Variants of a minibinder against PEP-protein phosphotransferase system enzyme I

The target was PEP-protein phosphotransferase system enzyme I from Enterobacteriaceae.

Target sequence: MISGILASPGIAFGKALLLKEDEIVIDRKKISADQVDQEVERFLSGRAKASAQLETIKTKAGETFGEEKEAIFEGHIMLLEDEELEQEIIALIKDKHMTADAAAHEVIEGQASALEELDDEYLKERAADVRDIGKRLLRTSWA

Starting binder sequence: SREFRELATLHWAIVELAKVAVRTNPHLTPDDVANMQAALAARKARPPQTIEELREGIAELKAFFERVQERKEEAAQ

Predicted starting complex, target first:
């Protein structure tokens, strides 16, 4: 019989943790060679959507809080649209047949992790910004 | 080769933050901006190709951010 009471705290605890953390799903399956172009397009489309969302946020932040806050979001857009980031993600899709989700997560998390290992508080705080951009990009990849 | 890739990733990450700082960080002086733009242009013209060049490049950029942070902290006193 399956009881409605919490007879196993570990199971109930694990369920609550899953509900808190499952907003982003990364598909780690390898794609086939004939899917590469479509997957690159999916990355580019998701990035364009994420950039558009940040442009709106930047404008509202500028209107509400002034130029210093606006500049923060301009910086996020610059990081997201960086050519070297684009090239690295596309290379993982093309060369390793990764999904756009997995490729973007690997590249962006690599940058954030490297910054976190520094003994510099400013640069370590920038790792959070890099991760925030990654989360935004991954969320738009699903739409 | 693993060490090279890790240093290249770190160098890349700091370079991107420097590009952002040049345009958006309010604590940079005009000399800071000019020096960083020159450093970024040099790296674009000849990216570091060895572990030692990567280490030197990382140290230079870290020193830049340390100087900006020190100046910001002094202004807050």
């Amino acid at each position: 019989m399956i009881s409605g009471i919490l007879a196993s705290p570990g199971i109930a605890f694990g369920k609550a943790l899953l509900l808190k953390e499952d907003e982003i799903v990364i598909d780690r399956k390898k794609i086939s060679a004939d899917q590469v172009d479509q997957e690159v397009e999916r990355f580019l489309s998701g990035r364009a959507k994420a950039s558009a969302q940040l442009e709106t946020i930047k404008t509202k932040a500028g209107e509400t809080f002034g130029e210093e806050k606006e500049a923060i979001f301009e910086g996020h857009i610059m990081l997201l649209e960086d050519e070297e980031l684009e090239q690295e993600i596309i290379a993982l899709i093309k060369d390793k047949h990764m999904t756009a989700d997995a490729a973007a997560h690997e590249v962006i998390e690599g940058q954030a992790s490297a910054l976190e290992e520094l003994d510099d508080e400013y640069l370590k705080e920038r790792a959070a910004d890099v991760r925030d951009i990654g989360k935004r990009l991954l969320r738009t990849s699903w739409a | 080769s693993r060490e090279f890739r890790e240093l290249a990733t770190l160098h890349w990450a700091i370079v991107e933050l420097a590009k952002v700082a040049v345009r958006t960080n309010p604590h940079l002086t005009p000399d800071d901006v000019a020096n960083m733009q020159a450093a970024l242009a040099a790296r674009k013209a000849r990216p570091p190709q060895t572990i030692e060049e990567l280490r030197e490049g990382i140290a230079e950029l870290k020193a830049f951010f340390e100087r900006v942070q020190e100046r910001k902290e002094e202004a807050a006193q």

All structures and binding effects described here were predicted computationally, and experiments might show otherwise.

In round 1, the binder mutation L10F was expected to reduce affinity greatly. L10, in helix 1, had rested against target A114 and L118, whereas the variant could not be placed reliably. The aromatic ring may have fitted this nonpolar patch poorly.

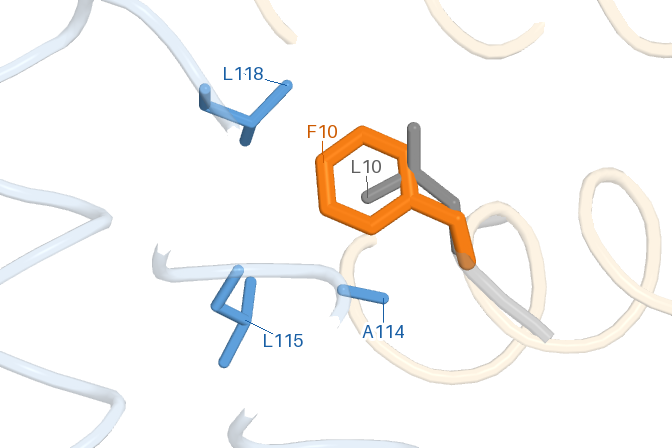
L10F overlaid on the earlier pose near target A114, L115 and L118, with the old side chain gray, the new one orange and target residues blue. These views use one predicted model apiece and draw its polar contacts as dashes; the text goes by what most predictions agree on, which may be fewer bonds.

Round 2 paired A8K with T9I in helix 1, and a large drop in affinity was expected. A8 had made no stable contact, and T9 had only grazed target G110, Q111 and A114. No dependable binding mode emerged to explain the loss, and the starting design remained the current lead.

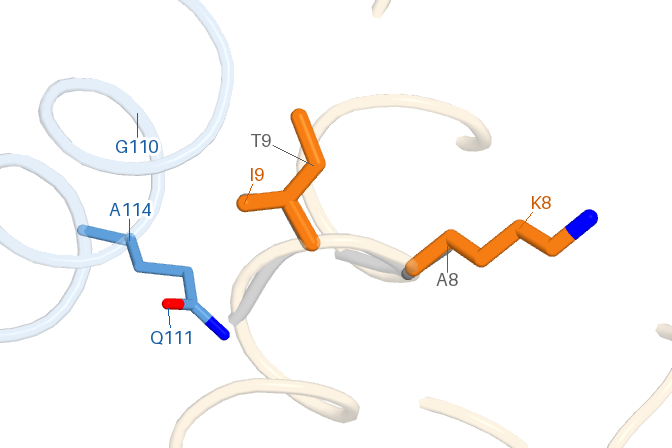
A8K and T9I overlaid on the earlier pose near target G110, Q111 and A114.

E16R, in round 3, was expected to enhance affinity greatly. On helix 1, E16 had placed a negative charge close to target D82 and E84. Arginine instead formed salt bridges with target D82 and E88, hydrogen-bonded to Q111 and lay against L85. Binder K19 gained a salt bridge with target E84, while binder W12 lost contact with E84 and L85. Relief of charge repulsion probably contributed, and E16R was carried forward.

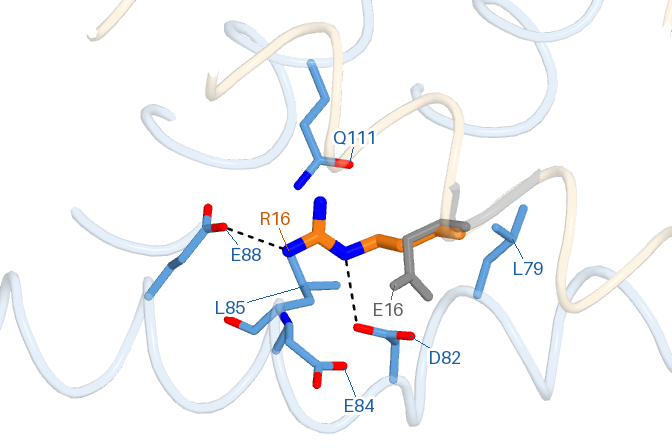
E16R with target D82, E84, L85, E88 and Q111.

Round 4 introduced V20K, which was expected to reduce affinity sharply. V20, in helix 1, had nestled against target G75, M78 and L79. Lysine reached target D129 for a salt bridge but lost M78, suggesting that the ion pair could not repay the cost of placing a charge among nonpolar residues.

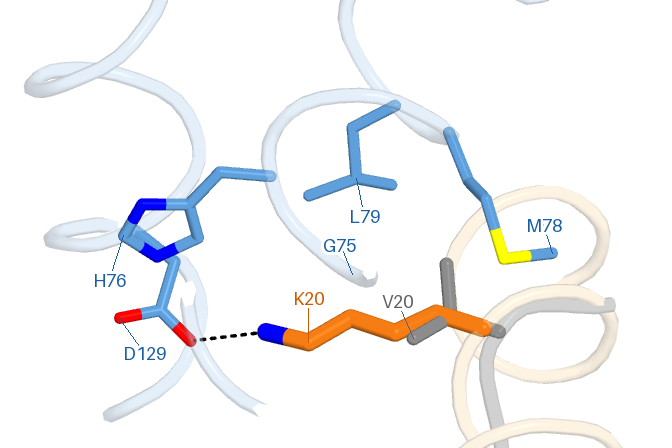
V20K with target G75, M78, L79 and D129.

Together, I14L and K62L were expected to enhance affinity in round 5. L14, in helix 1, kept isoleucine's contact with target L123 and added L115. In helix 3, K62 had brushed target D120 and L123, and L62 brushed L118 and L123; binder E66 also ceased to sit near the like-charged target D120. Better coverage of the target's leucines was a plausible cause, although neither mutation was isolated. Both entered the current lead.

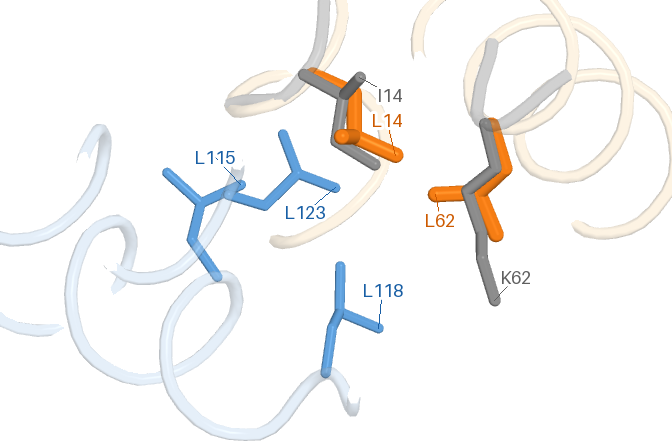
I14L and K62L with target L115, L118 and L123.

In round 6, L14F was expected to reduce affinity. Phenylalanine retained target L115 and L123 and additionally reached L118, so the contacts alone did not explain the decline. The rigid ring may have been harder to accommodate than leucine.

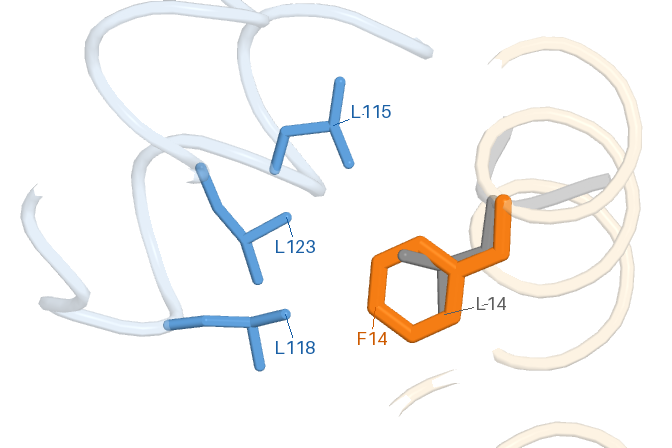
L14F with target L115, L118 and L123.

Round 7 combined L10D and L17V, with an expected reduction in affinity. L10 had covered target A114, L115 and L118, whereas aspartate scarcely reached A114. Farther along helix 1, the shorter V17 kept target L115 and R126 but lost L79. Either loss of hydrophobic packing could have been responsible.

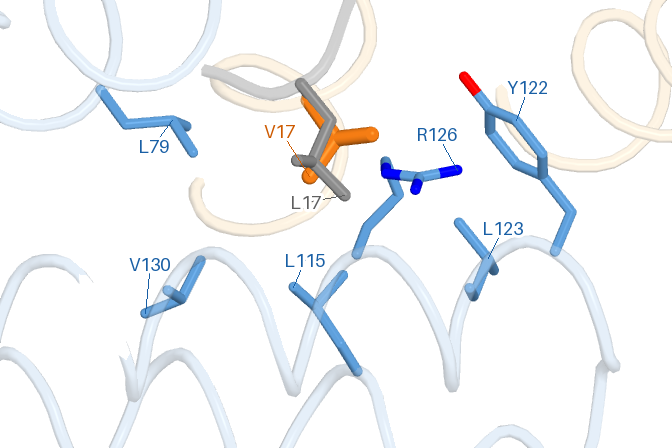
L17V with target L79, L115 and R126.

The round 8 mutations, L14Q and V20L, were expected to reduce affinity substantially. The polar Q14 only skimmed target L115 and L123, where leucine had packed. L20 still met target G75, M78 and L79, but binder T24 lost target E74, perhaps because the added bulk displaced the helix. The two effects could not be separated.

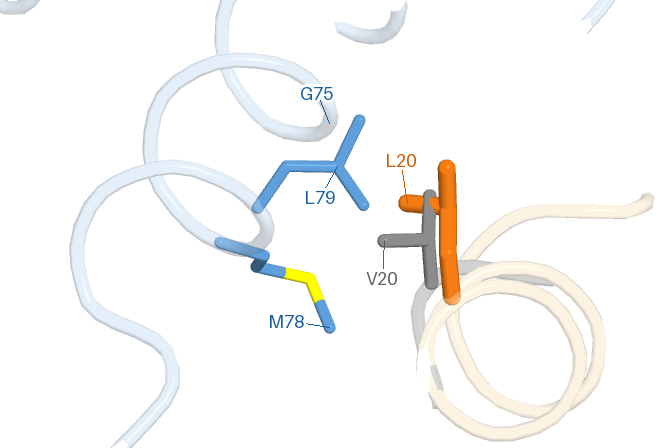
V20L with target G75, M78 and L79.

T9I alone, in round 9, was expected to leave affinity about the same and was not retained. Threonine and isoleucine both leaned on target Q111. This pointed to A8K, or the combination, as the liability in round 2, although the binder had since changed.

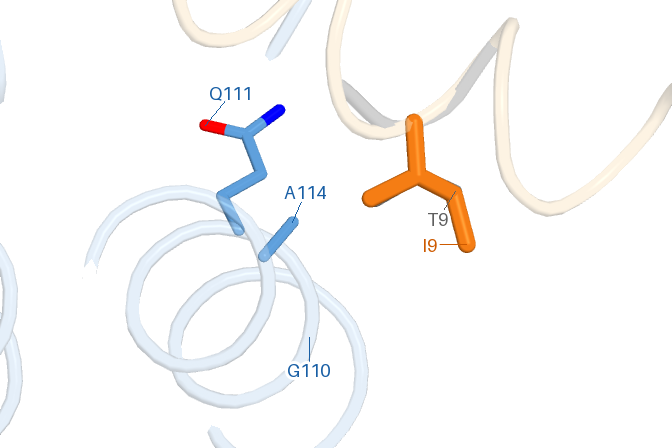
T9I with target G110, Q111 and A114.

For L17S with Q69H, in round 10, reduced affinity was expected. L17 had packed against target L115 and R126, which the small, polar serine hardly reached. In helix 3, Q69 had hydrogen-bonded to target D120 and contacted Y122, and histidine maintained neither interaction. Binder V20 also lost target M78. Both mutations may have contributed.

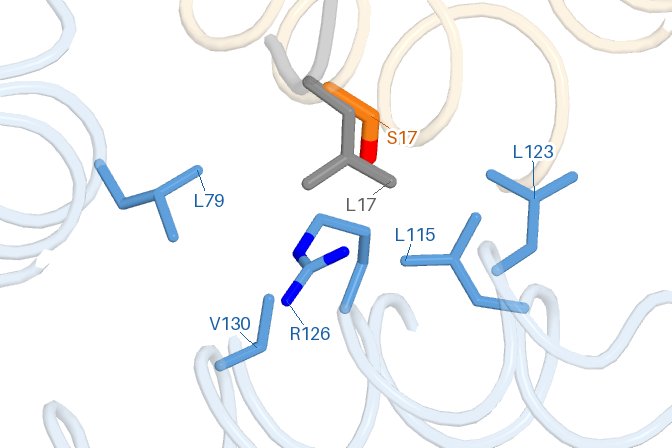
L17S with target L115, L123 and R126.

Round 11 placed L62F and V68L in helix 3 and was expected to reduce affinity greatly. F62 engaged target L118 and L123 more fully than leucine had, while L68 largely gave up valine's contact with target Y122. These modest shifts did not readily account for so large a loss.

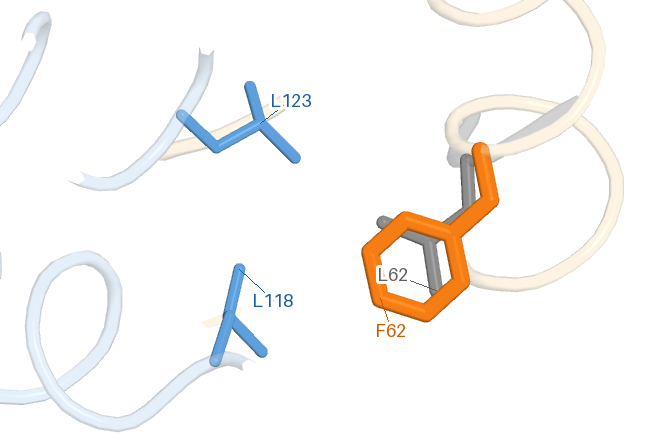
L62F with target L118 and L123.

With R23K and R55K in round 12, essentially no change in affinity was expected. K23, in helix 1, rested on target M78 as arginine had, presumably through its similar aliphatic stem. Position 55, in helix 3, made no lasting target contact with either side chain. The current lead was kept.

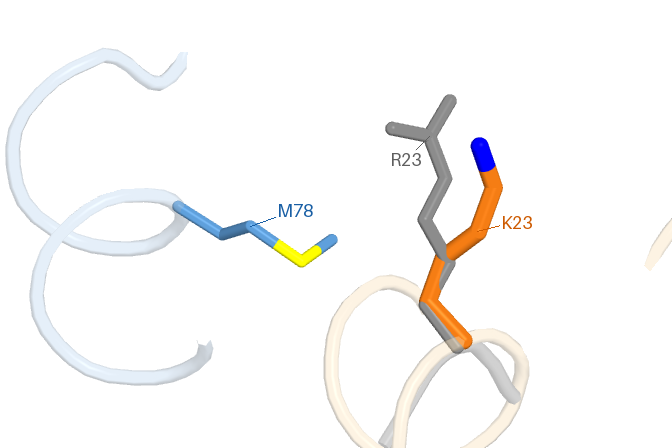
R23K with target M78.

In round 13, L10W and R16Y were expected to reduce affinity. W10 gained a hydrogen bond to target E117 but lost L115. Y16 preserved arginine's hydrogen bond to the target L79 backbone and reached V130, but lost the bond to Q111. Binder L14 also slipped off target L115, so the aromatic side chains may have disturbed neighboring packing more than their new contacts could offset.

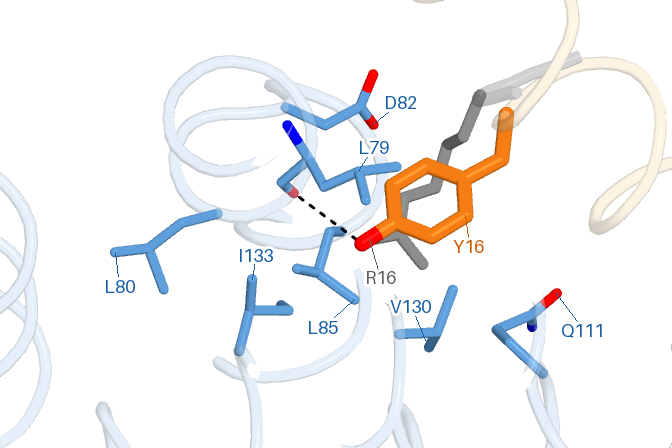
R16Y with target L79, D82, L85, Q111 and V130.

K19Q and F65W followed in round 14, and the expected reduction in affinity was large. In helix 1, neutral glutamine gave up lysine's salt bridges with target D82 and E84. In helix 3, W65 contacted target Y122 and L123 as phenylalanine had, but binder Q69 lost Y122. Lost charge pairing, crowding by the indole, or both could have been the cause.

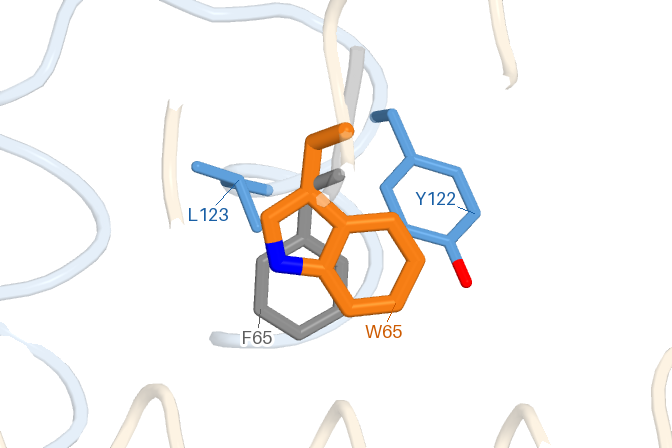
F65W with target Y122 and L123.

Round 15 brought W12G and K72N, which were expected to enhance affinity. W12, in helix 1, had made only glancing contact with target E84, E88 and Q111, and glycine just grazed Q111. In helix 3, N72 lightly touched target Y122, whereas lysine had lacked a stable partner. Binder K19 lost its salt bridge with target E84, and the contacts offered no clear reason for the gain. Both mutations joined the current lead.

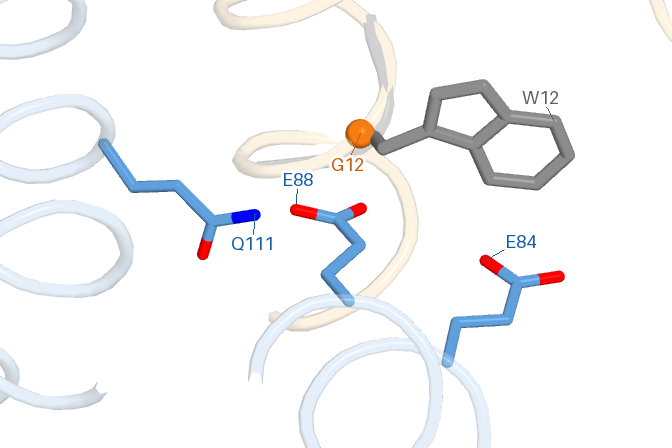
W12G with target E84, E88 and Q111.

A13H and V20H, in round 16, were expected to reduce affinity severely. On helix 1, A13 had sat against target Q111 and L115, and V20 against G75, M78 and L79. The variant had no reliable bound arrangement, possibly because one or both sites lacked room for a polar ring.

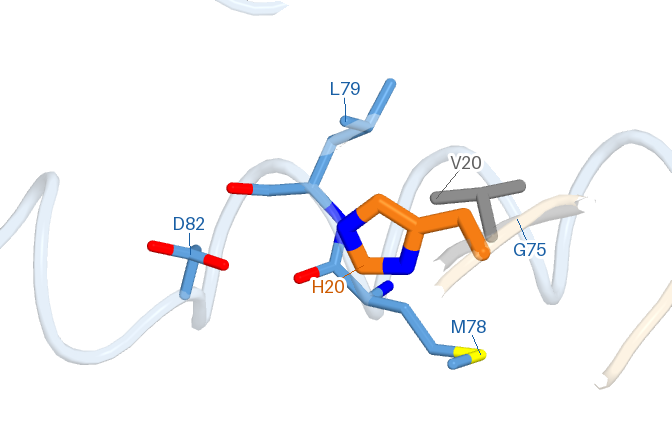
V20H with target G75, M78, L79 and D82.

Round 17 joined L10F to V20P, and a steep fall in affinity was expected. F10 kept target A114 and L118 but lost L115. P20 retained valine's partners, although proline lacks the backbone amide hydrogen that supports a helix and may have distorted it. Binder R16 exchanged its hydrogen bond to the target L79 backbone for salt bridges with D82 and E88. Since L10F had fared poorly alone, proline's share was uncertain.

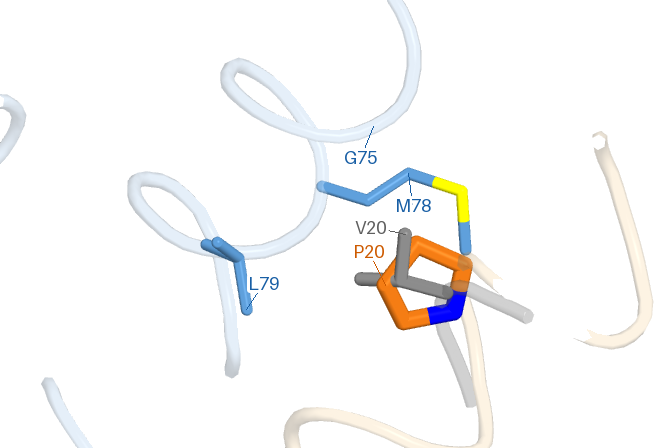
V20P with target G75, M78 and L79.

In round 18, R16L was expected to leave affinity roughly unchanged and was not adopted. Leucine kept contact with target L79 and D82 but lost L85 and arginine's hydrogen bonds. Binder K19 regained its salt bridge with target E84, while binder R23 lost its bridge with target E74. The result suggested that round 3 owed more to removing glutamate than to adding arginine.

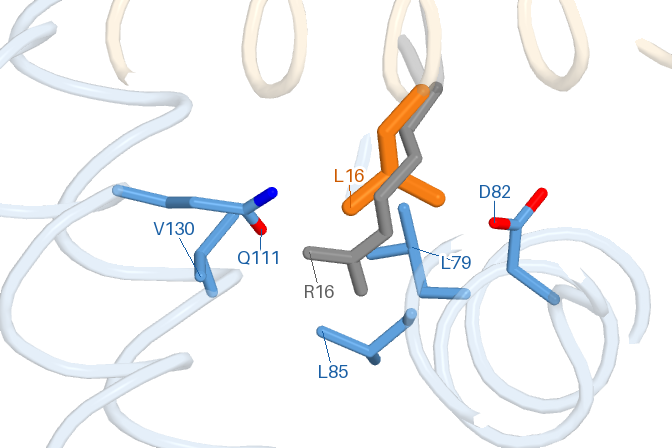
R16L with target L79, D82, L85 and Q111.

The best design overall came from round 15 and carried W12G, I14L, E16R, K62L and K72N. Together, these mutations were expected to enhance affinity greatly over the starting binder.

Final binder sequence: SREFRELATLHGALVRLAKVAVRTNPHLTPDDVANMQAALAARKARPPQTIEELREGIAELLAFFERVQERNEEAAQ

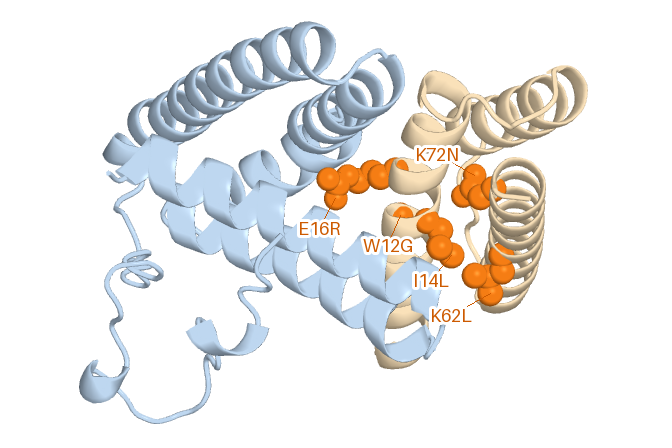
The final complex, with the target pale blue, the binder pale orange and side chains that differ from the start as orange spheres.

Overall, the predictions favored a binder whose helix 1 presented closely fitted aliphatic side chains. These were leucines at positions 10, 14 and 17 around target L115, a small alanine at 13, and valine at 20 against target G75, M78 and L79. Helix 3 supported this face with F65 on target Y122 and L123, and Q69 on Y122. Beside the target's acidic residues, the favored designs had arginine or leucine at binder position 16 and lysine at 19, paired with target D82. Either arginine or lysine served at binder position 23 over target M78, position 9 accepted threonine or isoleucine, and position 12 needed no large side chain.

The predictions disfavored glutamate at binder position 16, lysine at 20, and phenylalanine at 10 or 14. Paired mutations also argued, less directly, against polar or shorter replacements for the helix 1 leucines and against extra bulk at 13, 20, 62, 65 or 68. Avoiding charge repulsion and preserving the nonpolar fit appeared to matter more for predicted affinity than adding contacts.